# Side-chain swaps in a minibinder against a Clostridium esterase/lipase

Target, an esterase/lipase from Clostridium (possibly a single domain): MIGFSAGGYLTAFVGTRFDNGIIEPDSRNAQIMAMLLGEPDFNDPIDQTSSKLNAIILCYAETSPFSKEKLPPDSLLTKDITVDEFIDFTSNHKHVTAKTPPTFLWITATDHWNFQRQNLLFAQALNELNLPFDLHIFSKGPHGLGLGEDEPTVAIWPKLCENWLQGL

Starting minibinder, 74 residues: GKIIIVDIEYDDDFDDDDYFLSLVKALKRILDILRNGPDDNGIYVVNPDGEVDEEGASDWLKPLARRLRRFLRR

In the starting model, the binder's first strand paired with the target's N-terminal strand around Ile2 and Phe4, and the following loop reached target Trp113. Binder helix 1 lay along target Leu10, Phe13, Leu37 and Phe42, while helix 2 covered target Phe4 and Leu147.

All structures and binding effects here came from computation, not measurement. Each step was compared with the parent, meaning the best design up to that point.

## Step 1: W60F+F71I

The predicted effect of W60F+F71I on binding was neutral, so the parent stayed. Both positions lay in binder helix 2. Phe60 kept tryptophan's contacts with target Phe4, Gly146 and Leu147, suggesting that a smaller nonpolar ring could cover this patch. Ile71 still met target Glu162 and Leu165 but lost Gln166.

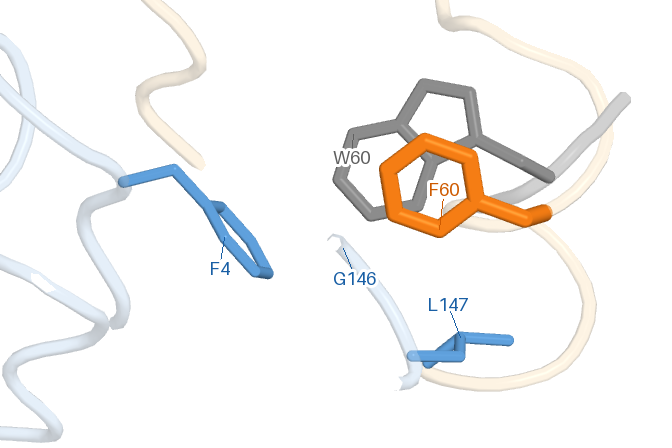
W60F beside target Phe4, Gly146 and Leu147, with the old side chain gray, the new one orange and target residues blue. The close-ups each come from a single predicted structure, whose polar contacts are dashed; the description keeps to bonds found in a majority of the models.

## Step 2: L23P

According to the prediction, the L23P variant bound worse than the parent, and it was dropped. Position 23 touched target Leu10 before and after, but the binder's loop lost contacts, including Tyr10's backbone hydrogen bond to target Ser5. Proline lacks a backbone NH and may have distorted helix 1.

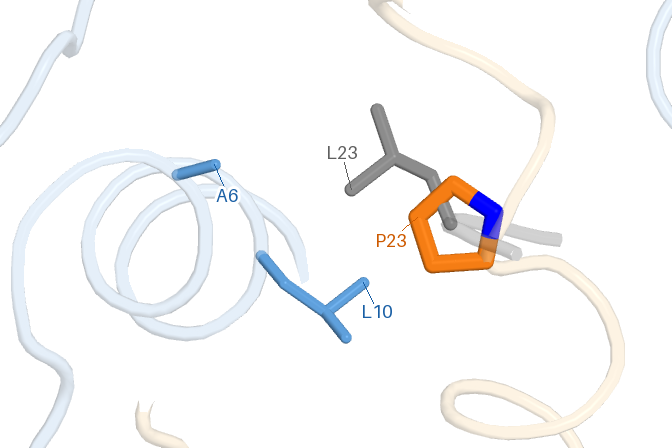
L23P with target Ala6 and Leu10.

## Step 3: V6H+I8F

Predicted affinity fell sharply following V6H+I8F, and the pair was discarded. In the binder's strand, His6 kept valine's backbone bonds and Gly7 contact on the target while also reaching Leu10. Position 8 shifted its backbone pairing from target Ala6 and Gly7 to Phe4 and Ala6. Crowding was plausible, but this step alone could not separate the swaps.

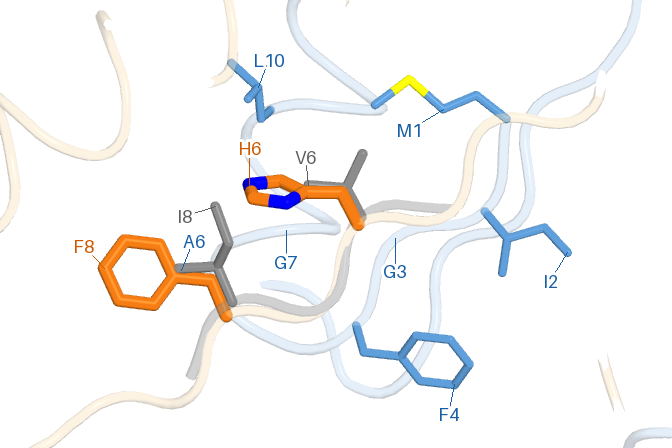
V6H+I8F with target Met1 through Phe4, Ala6, Gly7 and Leu10.

## Step 4: I5Y+I30S

The modelled effect of I5Y+I30S was strongly detrimental, and neither swap was kept. Binder Tyr5 retained the strand's contact with target Ile2. In helix 1, Ile30 had nestled against target Met1 and Leu10, which serine only grazed. Losing that hydrophobic cover could explain the drop, though Tyr5 may have contributed.

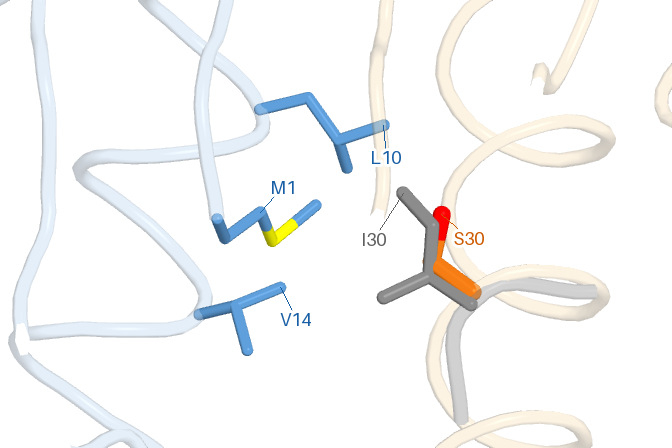
I30S with target Met1, Leu10 and Val14.

## Step 5: I5V

The I5V variant was predicted to bind about as well as the parent, which remained in place. Valine preserved the contact with target Ile2. Both residues are beta-branched and suit a strand, so the missing carbon apparently mattered little.

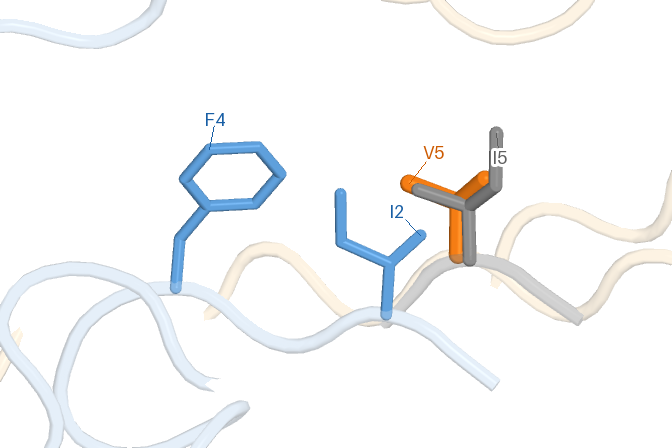
I5V beside target Ile2 and Phe4.

## Step 6: V6N

Computed affinity dropped steeply with V6N, and the swap was rejected. Binder Val6 had formed backbone hydrogen bonds with target Ile2 and Phe4 and sat against Gly7. The variant could not be placed reliably, leaving no new contacts to read. Like histidine earlier, asparagine probably brought polar atoms into a tight, nonpolar space.

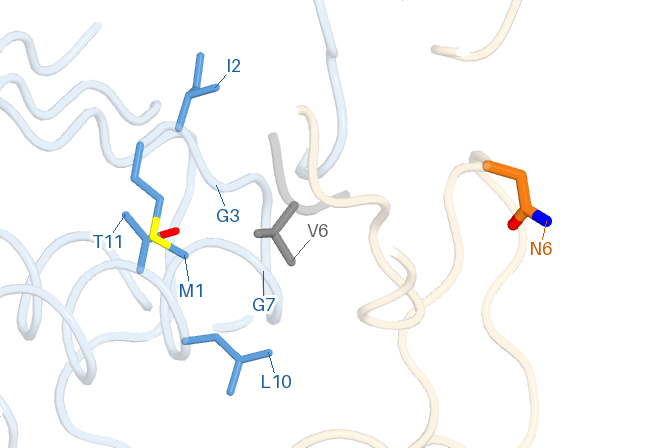
The V6N variant laid onto the parent's pose, with target Met1, Ile2, Gly3, Gly7, Leu10 and Thr11.

## Step 7: F14V

The computed effect of F14V was neutral, leaving the parent unchanged. Phe14, in the binder's loop, had touched target Phe66, Pro73 and Leu76, whereas valine made no lasting contact. Binder Asp16 picked up target Pro73, and binder Tyr19 reached target Ala6 and hydrogen-bonded to Glu62, perhaps compensating.

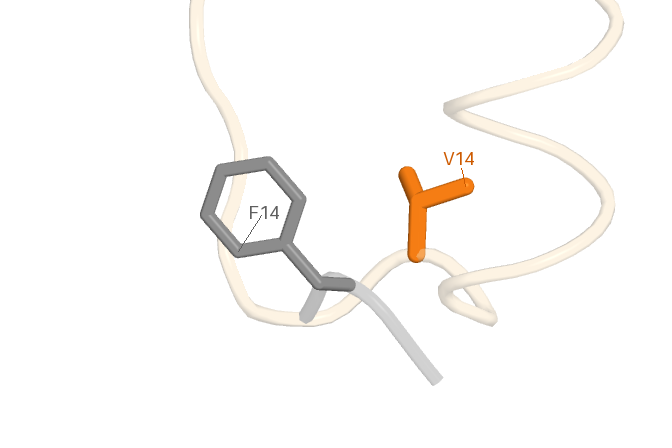
F14V with the old binder laid onto the new pose and no target residue near enough to draw.

## Step 8: Y10I

In the prediction, Y10I bound much like the parent and was not adopted. This binder loop position lost its backbone hydrogen bond to target Ser5, but isoleucine touched Ser5 and Ala6 and kept Glu62, Trp113 and Phe115. Hydrophobic bulk seemed sufficient without the aromatic ring.

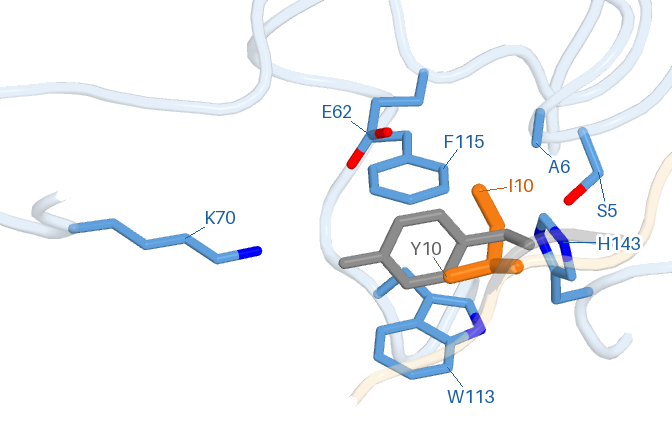
Y10I among target Ser5, Ala6, Glu62, Lys70, Trp113, Phe115 and His143.

## Step 9: L27I

Relative to the parent, predicted affinity decreased following L27I, so leucine stayed. Binder Leu27 had spanned target Phe13 and Leu37; isoleucine kept Phe13 but traded Leu37 for Leu10. The two residues are isomers, so shape was the likely issue: isoleucine branches closer to the backbone and suits a helix less well.

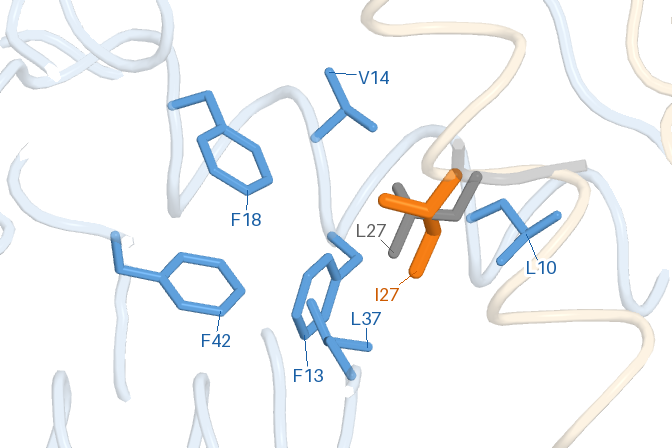
L27I with target Leu10, Phe13, Val14, Phe18, Leu37 and Phe42.

## Step 10: A26L+L34A

The predicted effect of A26L+L34A was detrimental, and the parent was retained. In binder helix 1, Leu26 made fuller contact with target Leu10 than alanine had. Leu34 had rested against target Ser51 and Leu53, whereas Ala34 only brushed Ser50 and Ser51. That loss may have outweighed the gain, but neither swap was tested alone.

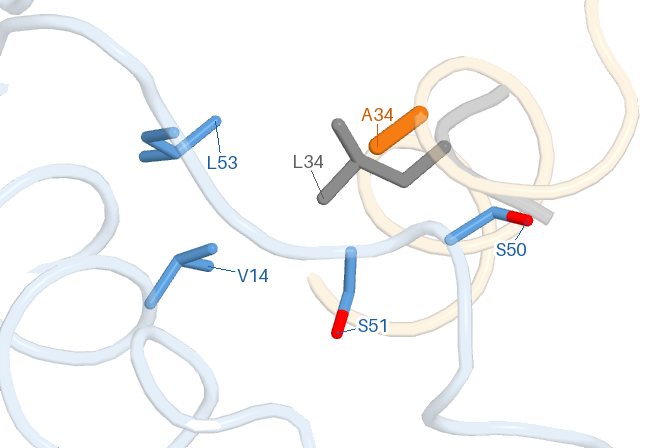
L34A with target Val14, Ser50, Ser51 and Leu53.

## Step 11: V6Y+L23N

The V6Y+L23N variant was predicted to bind far worse than the parent and was set aside. No trustworthy binding arrangement emerged. Tyrosine was plausibly too large beside target Gly7, and asparagine too polar to replace leucine against target Leu10. Either could have been responsible.

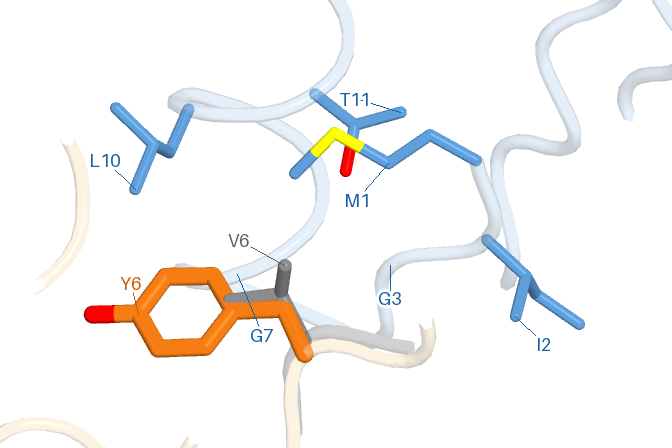
V6Y with target Met1, Ile2, Gly3, Gly7, Leu10 and Thr11.

## Step 12: V24M

Modelled affinity was maintained following V24M, and the parent stood. Methionine touched target Leu37 from binder helix 1 just as valine had. The longer chain apparently fitted but found no new partner.

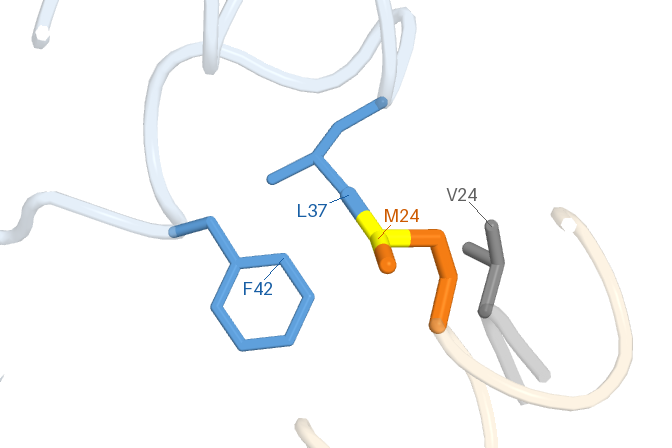
V24M beside target Leu37 and Phe42.

## Step 13: I8F

The predicted effect of I8F alone was neutral, so it was not carried forward. Binder Phe8 kept isoleucine's backbone bonds to target Ala6 and Gly7 and its contact with Ala6. This tolerance pointed to V6H, alone or in combination, as the cause of the large loss in step 3.

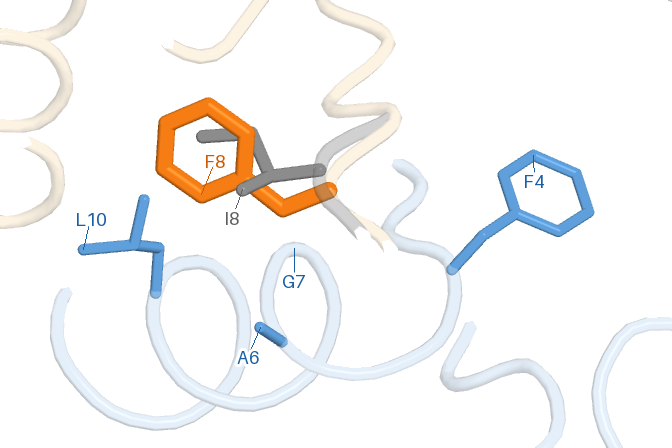
I8F with target Phe4, Ala6, Gly7 and Leu10.

## Step 14: D12P

According to the prediction, the D12P variant bound better than the parent, and it became the new parent. Both residues touched target Trp113 from the binder's loop. Proline may have offered the indole a better nonpolar surface than charged aspartate, while also stiffening the loop. Elsewhere, binder Tyr19 and Leu64 gained target Ala6 and Trp157, respectively, though those contacts had also appeared in neutral variants.

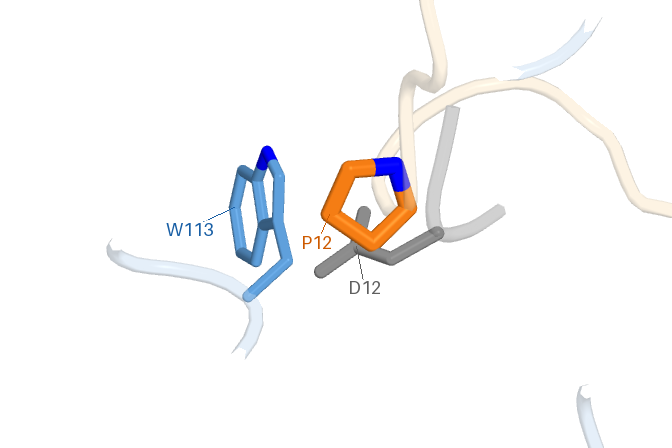
D12P beside target Trp113.

## Step 15: R35K

Computed affinity held steady following R35K, so the D12P parent remained. Arg35, in binder helix 1, had touched target Ser50, while lysine only skimmed Asp44 and Ile46. The swap preserved the positive charge, and the Ser50 contact seemed dispensable.

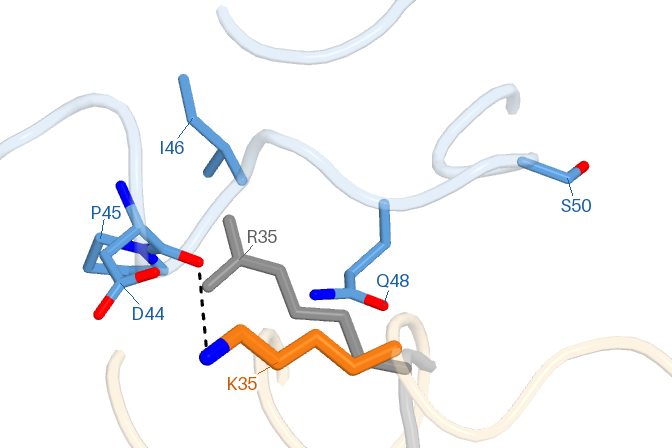
R35K with target Asp44, Pro45, Ile46, Gln48 and Ser50.

## Step 16: L31M+R73N

The predicted effect of L31M+R73N was favorable, and both swaps entered the parent. Binder Leu31 had touched target Phe18 in the previous parent; Met31 reached Val14, Phe18 and Phe42, perhaps because its flexible chain fitted this hydrophobic patch better. Position 73, in helix 2, had no consistent target contact either way. The gain came despite lost contacts with target Glu162, including binder Arg70's salt bridge. Met31 offered the more visible explanation, but its contribution was not isolated.

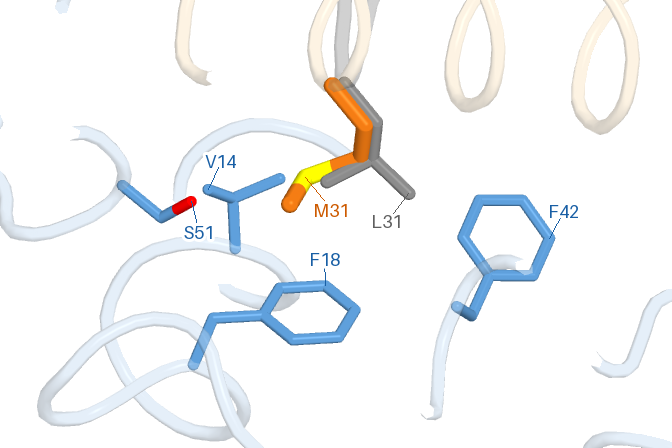
L31M with target Val14, Phe18, Phe42 and Ser51.

## Step 17: W60Y

The W60Y variant was predicted to bind worse than the parent, so tryptophan stayed. Binder Tyr60 kept target Leu147 but lost Phe4 and Gly146, and binder Pro63 lost Leu147 as well. Since phenylalanine had kept those position 60 contacts in step 1, the added hydroxyl seemed a likelier problem than the smaller ring.

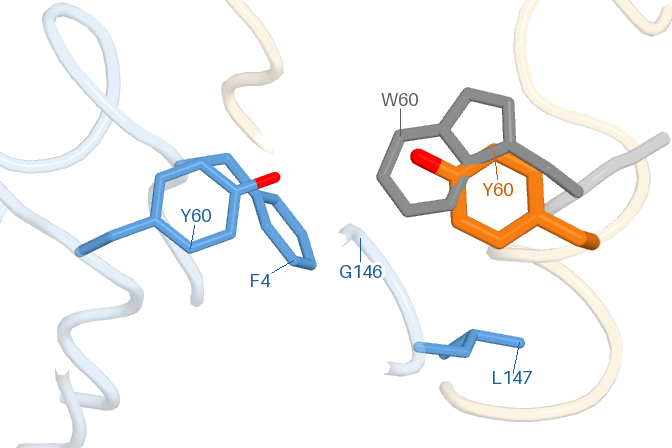
W60Y on the binder, with the target's Phe4, Tyr60, Gly146 and Leu147.

## The final design and what the target wanted

The best design carried D12P+L31M+R73N. It was predicted to bind far better than the start, with a confidently modelled interface.

Final sequence: GKIIIVDIEYDPDFDDDDYFLSLVKALKRIMDILRNGPDDNGIYVVNPDGEVDEEGASDWLKPLARRLRRFLNR

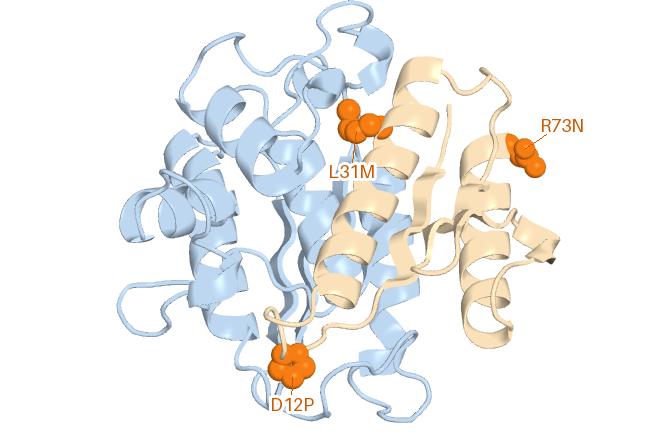
The final complex, with the target pale blue, the binder pale orange and side chains changed from the start as orange spheres.

The predictions favored a binder strand paired with the target's N-terminus, with small, nonpolar Val6 against target Gly7. Every variant with a polar or bulky residue there fared much worse. Binder positions 5, 8, 10, 14 and 24 tolerated other hydrophobic residues, and position 35 accepted lysine.

On helix 1, the models favored Leu23 against target Leu10, Leu27 against Phe13 and Leu37, and Met31, introduced alongside Asn73, among Val14, Phe18 and Phe42. Paired swaps also suggested keeping large hydrophobic residues at binder positions 30 and 34. Proline was preferred at loop position 12 beside target Trp113, and binder position 60 suited tryptophan or apparently phenylalanine over target Phe4 and Leu147. The predictions argued against proline at 23, isoleucine at 27, tyrosine at 60, and small or polar replacements along the hydrophobic face of helix 1.